Fitting an antibody to a DUF2778 protein

How can an antibody cover exposed hydrocarbon while satisfying the charged and polar groups beside it? That is the problem at this site on a bacterial DUF2778 domain-containing protein, where a helix, strands and loops meet. All structures and binding effects here are predicted by computation, not measured.

Target: MIYSQSTGILKKDNGEILGQGYSGHGVGKNNPEMQSVKNVGPIPEGNYQLGKPFNSDHTGDYSIPLIPDPENEMYGRSQFLCHGDDREHPGEASLGCIIQSRLVRQTMIACGERLKVTK

Starting antibody Fv: VH: EVQLQQSGPGLVKPSQTLSLTCAISGDSVNSQYTYWNWIRQSPSRGLEWLGRTFKILRWYNDYAVSVKSRITINPDTSKNQFSLQLNSVTPEDTAVYYCARIRDDPSDEDAEPALDVWGQGTMVTVSS VL: QAVVTQPASVSGSPGQSITISCTGTSSDVRLLDSVSWYQQHPGKAPKLIIYEVSKRASGISYRFSGSKSGNTASLTISGLQAEDEANYYCSSHVFGISFGGGTKVTVL

Modelled complex:
Amino acid sequence: MIYSQSTGILKKDNGEILGQGYSGHGVGKNNPEMQSVKNVGPIPEGNYQLGKPFNSDHTGDYSIPLIPDPENEMYGRSQFLCHGDDREHPGEASLGCIIQSRLVRQTMIACGERLKVTK
Amino acid sequence: EVQLQQSGPGLVKPSQTLSLTCAISGDSVNSQYTYWNWIRQSPSRGLEWLGRTFKILRWYNDYAVSVKSRITINPDTSKNQFSLQLNSVTPEDTAVYYCARIRDDPSDEDAEPALDVWGQGTMVTVSS
Amino acid sequence: QAVVTQPASVSGSPGQSITISCTGTSSDVRLLDSVSWYQQHPGKAPKLIIYEVSKRASGISYRFSGSKSGNTASLTISGLQAEDEANYYCSSHVFGISFGGGTKVTVL
């Protein structure tokens, strides 16, 4: 699976679009040039392993850990997830986590264990 | 209230193009997180998803592998509708054709992320 | 490609409860994490009744309920009425849209 920082599009390796979301906050939302900025930029470029989904009082049900490969440049940033949006403040739920709908998150887990983040 | 109204011919000759239109009221064809689908139903294959169109920064299409070489789905924002074209039809393409909507908003966990609104259906017969 | 199966028919008497099964053909239970149910009367378009396994669509009677156990999703119709006589389709949405073969419900 491939996630685009600039468009928020998630797709299969074959190009089939799974959904649209976002990553990052304020001026960093969907902005690849800010990926090094903690709590502002999108999830950094690189390769990730999907972890087991879990329920969180903070990020909601069906939160997916995004585990960076050792080769990724993470800029000292950590603790990335894919989770749902804020109902009361849509578009504002990410400090670097990927936001996707529940159906898209369920489909991500069913499709595979690997995520590539690109610009 | 969202409603989908279909139009198009019910009889198409083999090797010609099947062409249908789905008009939208109560929603916009370019609405965010919204996917516009075509489905068909026949006794031999049951319900079969054919493809969809949707807008993110630009228009995208996804098509079922079985029809990918013959199908086109186009939006028309000025008329608030979307169309189906299926080229080179055979009697195997005889079916009732439906347009339908999926809305899948990440902020609305109570949204109905399924085919929640359907057109009335169009019976299309492919015969000489 | 995700595939689900349904029984061809189910029947019941007025006032009874009936259950329609939707079984994944794969042992991967994640196939059934997102299941929808559609009701179709003759000559009409399908109508969404249940989504996300157990959530009722807007305006749908509380007599309709959905559940899942293992590799099987179920639609239950309680207090069966003549108007419930229709075809019922499940669909899995996890691997894209995949429909079951449909179940004809007969009210005796």

HC and LC mark heavy- and light-chain residues, numbered sequentially along each chain; unmarked residues are the target's. Each design is compared with the reference, the best so far.

What comes of swapping LC Ser34 to Gly and LC Phe95 to Tyr?

Result: Predicted binding is reduced, so the start remains the reference. LC Phe95 packs against Ala110, whereas the more polar tyrosine only grazes it. HC Asp110 also loses its salt bridge to Arg87. Either loss may contribute.

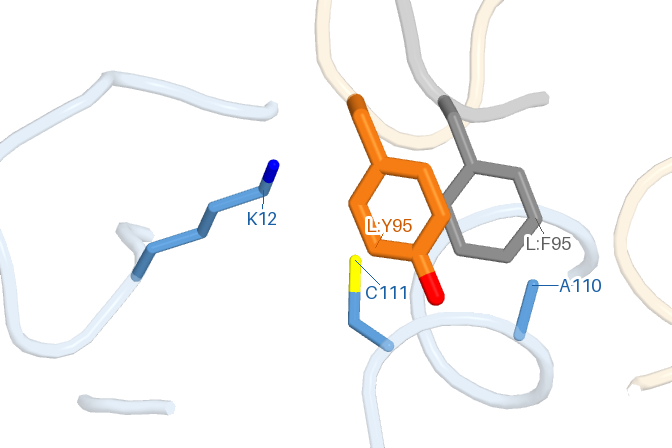
LC Phe95 to Tyr near Lys12 and Ala110, with the old side chain gray, the new one orange and target residues blue. Each close-up shows one of several predicted models, with close polar atoms joined by dashes; the discussion ignores those that don't recur across predictions.

How do HC Ser107 to Ala and LC Asp28 to Asn fare?

Result: The predicted effect is positive, making this the reference. Alanine keeps serine's packing against Asp85 and Pro90. LC Asp28 had no stable contact, but asparagine, a hydrogen-bond donor, reaches the Ala110 backbone. That plausibly helps, although HC Arg52 and LC Arg30 lose backbone bonds.

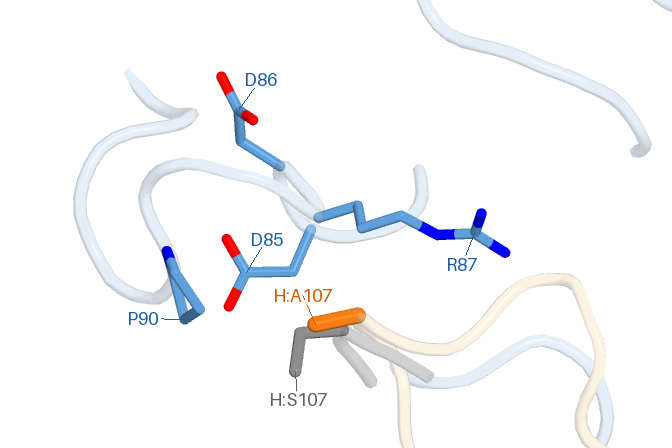
HC Ser107 to Ala beside Asp85 and Pro90.

What about HC Pro106 to Asp with LC Lys55 to Gly?

Result: Predicted binding is essentially unchanged, and the reference stays. Aspartate trades proline's backbone bond with Asp85 for salt bridges to Arg102 and Arg105, while glycine removes a positive charge near Arg102. HC Asp110 loses its Arg87 bridge, so gains and losses may cancel.

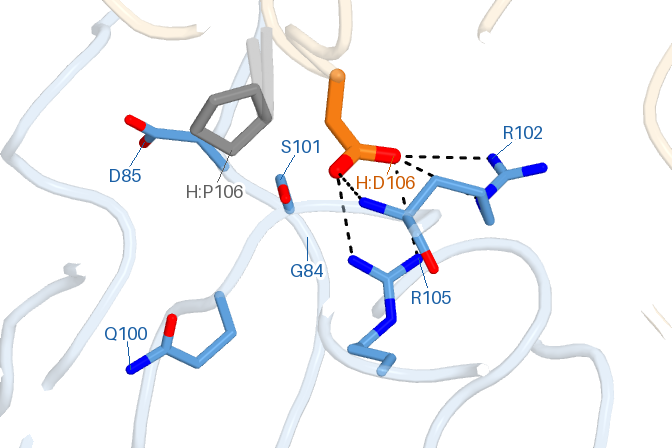
HC Pro106 to Asp among Asp85, Arg102 and Arg105.

What happens with HC Asp104 to Leu and LC His93 to Ile?

Result: The predicted effect is strongly negative. HC Asp104 hydrogen-bonds to Ser101 and lies against Leu103, which LC His93 only brushes. Leucine's side chain cannot make that bond, a possible cause, but the variant cannot be reliably placed on the target.

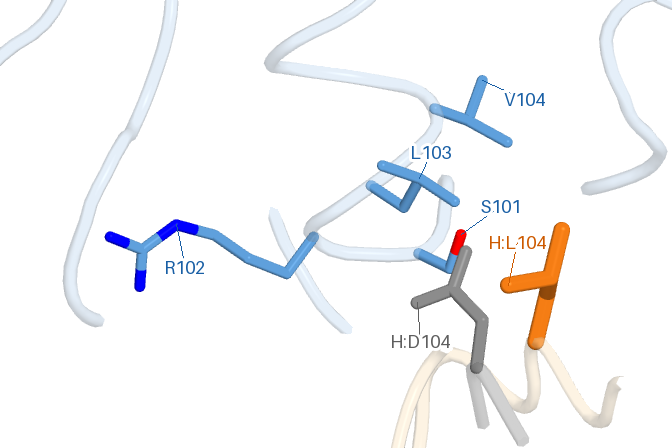
HC Asp104 to Leu near Ser101 and Leu103.

And HC Asp104 to Pro with HC Asp105 to Ser?

Result: Predicted binding is greatly reduced, again without a trustworthy binding position. Proline lacks aspartate's hydrogen-bonding side chain and restricts the loop's shape. HC Asp105 only skims Ser101, but its replacement could matter too.

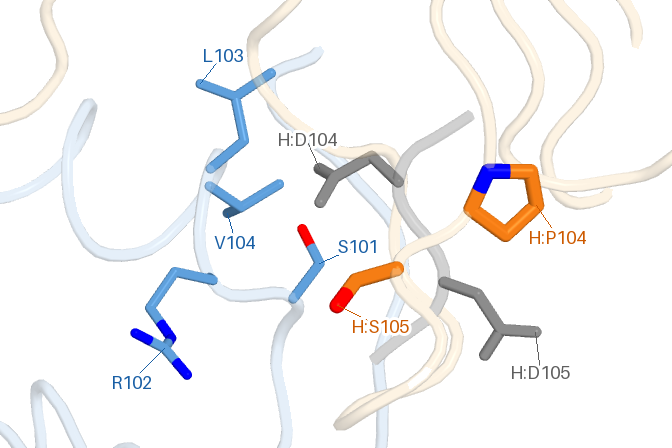
HC Asp104 to Pro and HC Asp105 to Ser near Ser101 and Leu103, with the variant laid onto the earlier design's pose.

What follows from HC Asp104 to Asn, HC Asp105 to Gly and HC Ala107 to Pro?

Result: Here the predicted effect is heavily negative, and the placement is uncertain. Asparagine keeps aspartate's size but loses its charge, which may matter beside Ser101. Glycine and proline could also distort the loop that meets Asp85 and Pro90.

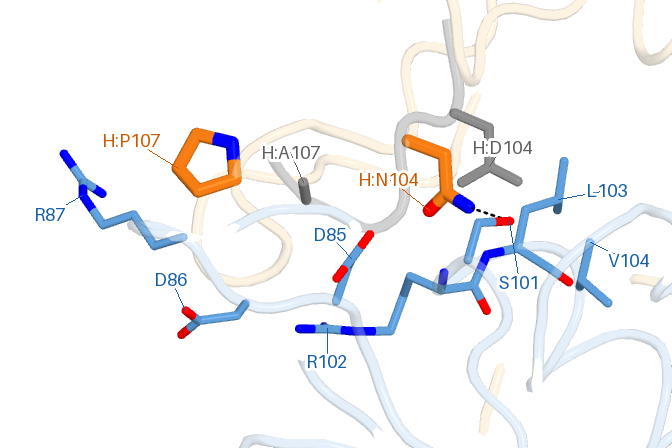
HC Asp104 to Asn and HC Ala107 to Pro near Ser101, Leu103 and Asp85.

How do HC Leu57 to Met, LC Asn28 to Tyr and LC Arg30 to Lys compare?

Result: Predicted binding is reduced. Methionine still rests on Thr7, but tyrosine gives up asparagine's bond to the Ala110 backbone, and the shorter lysine loses arginine's packing on Pro53. The light-chain losses seem the likelier cause.

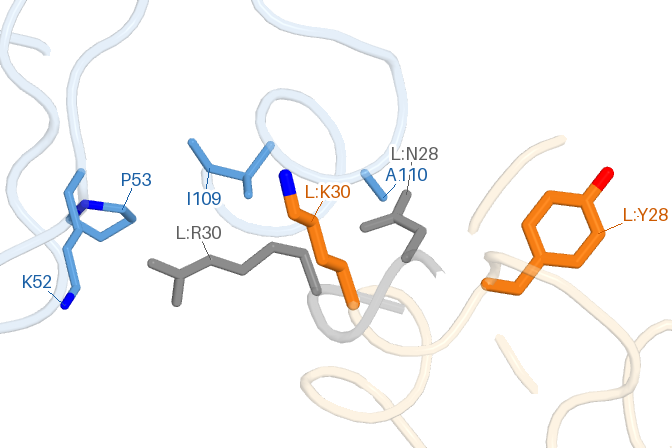
LC Arg30 to Lys and LC Asn28 to Tyr near Pro53, Ile109 and Ala110.

What do HC Pro113 to Leu and LC Gly96 to Lys do?

Result: Predicted binding is improved, and both swaps enter the reference. Proline scarcely reached Leu103, whereas leucine packs along Arg102, whose stem offers hydrocarbon surface. Lysine forms a salt bridge to Glu16 where glycine had no lasting contact. Either could explain the gain.

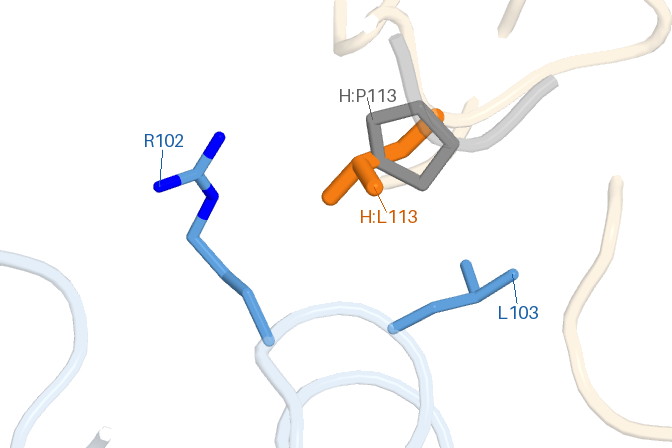
HC Pro113 to Leu beside Arg102 and Leu103.

What of HC Ile56 to Thr, HC Asp104 to Gly and LC Val94 to Ile?

Result: A large negative effect is predicted. Glycine loses aspartate's bonds to Ser101 and the Leu103 backbone. The smaller, polar threonine keeps Gln20 but leaves Ile9 and Gly19. LC Ile94 packs on Gln106 and Thr107, where valine met Thr107 and Ala110. The heavy-chain losses probably weigh most.

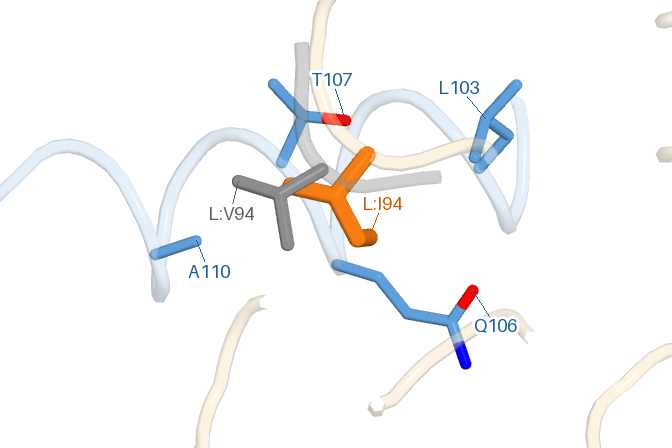
LC Val94 to Ile near Gln106, Thr107 and Ala110.

How does LC Leu31 to Asp with LC Ser34 to Gly turn out?

Result: The predicted effect is about neutral, and neither swap is kept. Old and new side chains alike only graze the helix, at Ala110 and Gln106 respectively, so there is apparently little to lose.

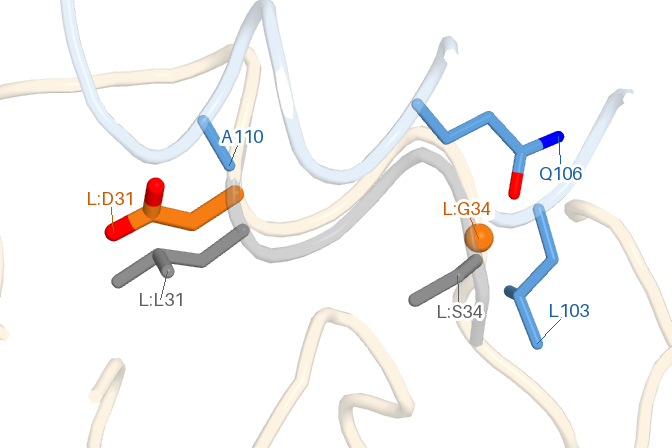
LC Ser34 to Gly and LC Leu31 to Asp near Gln106 and Ala110.

What happens with HC Leu57 to Gln, LC Glu52 to Asn and LC His93 to Trp?

Result: The predicted effect is negative. Neutral asparagine retains glutamate's hydrogen bond to Gln106 but forfeits the Arg102 salt bridge, and glutamine loses leucine's packing on Thr7. Both losses may count. Tryptophan, like histidine, lies against Leu103.

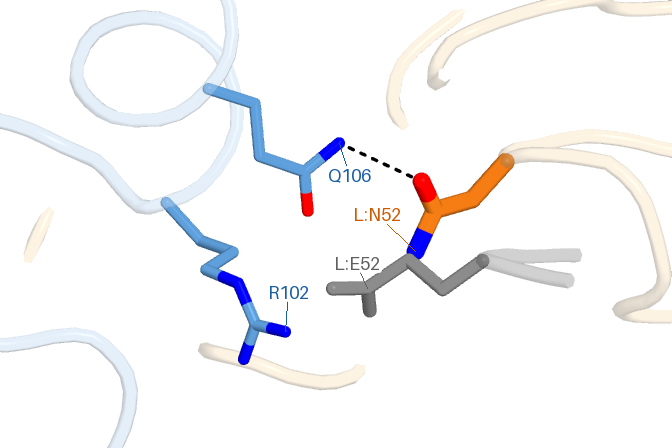
LC Glu52 to Asn near Arg102 and Gln106.

And HC Ile56 to Leu, HC Ile102 to Val and LC Leu31 to Trp?

Result: Predicted binding is improved, giving a new reference. HC Leu56 preserves the packing on Ile9, Gly19 and Gln20, and HC Val102 stays marginal to Leu103. Tryptophan's broad ring covers Ala110, which leucine hardly reached, and HC Glu109 gains a bridge to Arg105. These additions may explain the gain.

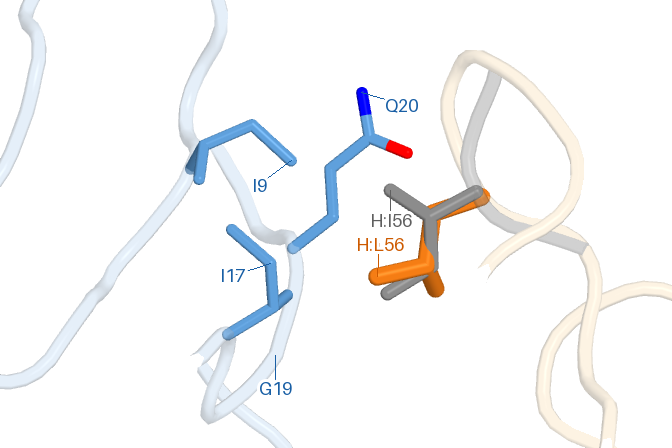
HC Ile56 to Leu against Ile9, Gly19 and Gln20.

What comes of HC Tyr33 to Val, HC Asp105 to Tyr and LC Asn28 to Asp?

Result: Predicted binding is sharply reduced. Aspartate cannot donate asparagine's hydrogen bonds to the Ile109 and Ala110 backbone. The swapped heavy-chain residues had only glancing contacts, yet HC Asp104 loses its Leu103 backbone bond, suggesting a shifted loop.

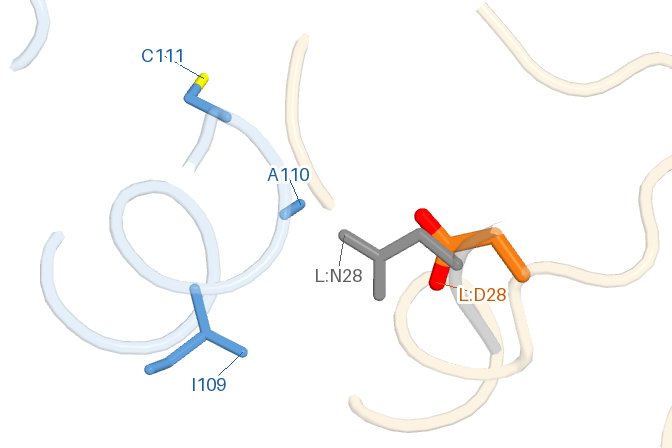
LC Asn28 to Asp near Ile109 and Ala110.

How do HC Asp105 to Trp, LC Asp33 to Asn and LC Glu52 to Lys fare?

Result: The predicted effect is strongly negative. LC Asn33 loses aspartate's bonds to Tyr62 and Gln106. Lysine abandons Arg102 and Gln106, as might be expected of a charge reversal beside arginine. The bulky tryptophan makes little contact, while neighboring loop residues lose packing on Ser101 and Pro90.

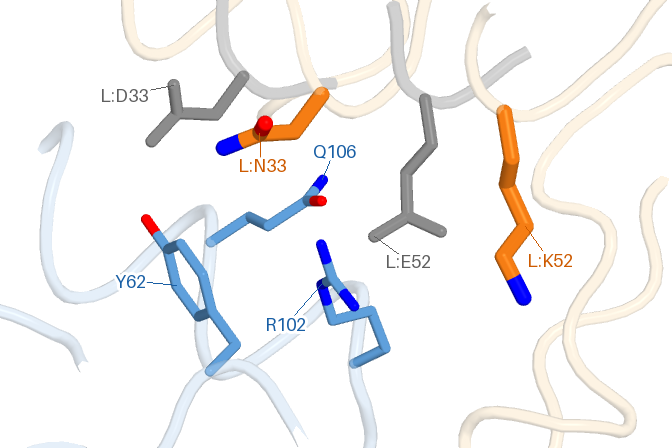
LC Asp33 to Asn and LC Glu52 to Lys near Tyr62, Arg102 and Gln106.

What about HC Gln32 to Ser with LC Phe95 to Arg?

Result: Predicted binding is about unchanged, so the reference stands. Serine drops a faint contact with Gln20. Arginine loses phenylalanine's packing on Glu16 and Leu18 and the backbone bond to Thr107. The contacts do not explain why this costs so little.

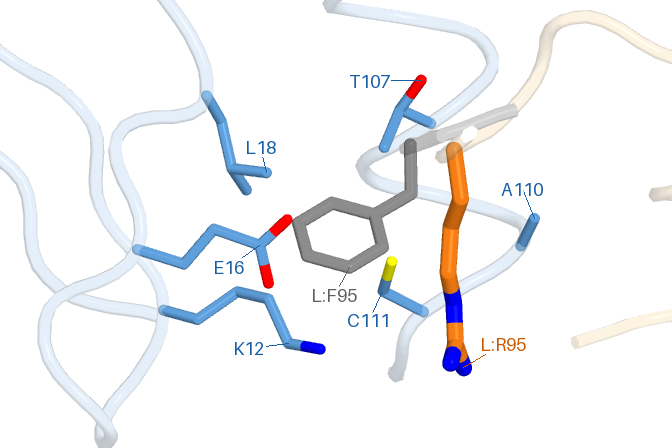
LC Phe95 to Arg near Glu16, Leu18 and Thr107.

The best design carries HC Ile56 to Leu, Ile102 to Val, Ser107 to Ala and Pro113 to Leu, plus LC Asp28 to Asn, Leu31 to Trp and Gly96 to Lys. Its predicted binding is far better than the start's, with a confidently modelled interface.

Final sequence: VH: EVQLQQSGPGLVKPSQTLSLTCAISGDSVNSQYTYWNWIRQSPSRGLEWLGRTFKLLRWYNDYAVSVKSRITINPDTSKNQFSLQLNSVTPEDTAVYYCARVRDDPADEDAELALDVWGQGTMVTVSS VL: QAVVTQPASVSGSPGQSITISCTGTSSNVRWLDSVSWYQQHPGKAPKLIIYEVSKRASGISYRFSGSKSGNTASLTISGLQAEDEANYYCSSHVFKISFGGGTKVTVL

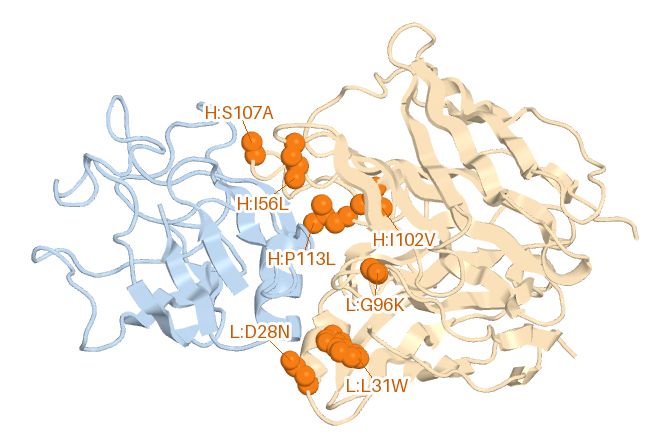
The final complex, with the target pale blue, the binder pale orange and side chains that differ from the start as orange spheres.

What does this target want? Because swaps came in groups, individual roles are inferred. The predictions favor HC Asp104 bonding to Ser101 and the Leu103 backbone, and acids facing the arginines: HC Glu109 and LC Glu52 at Arg102, with HC Asp108 and HC Asp110 at Arg87. They also favor LC Asp33 at Tyr62, LC Lys96 opposite Glu16, and a donor such as LC Asn28 at the helix's end. Nonpolar side chains suit HC positions 56 and 57 over Ile9 and Thr7, HC 113 along Arg102 and Leu103, and LC 31 over Ala110.

The predictions argue against removing the charge at LC Glu52, putting polar residues at HC 56 or 57, and above all disturbing HC Asp104 or HC Asp105: every design that replaces either has much weaker predicted binding.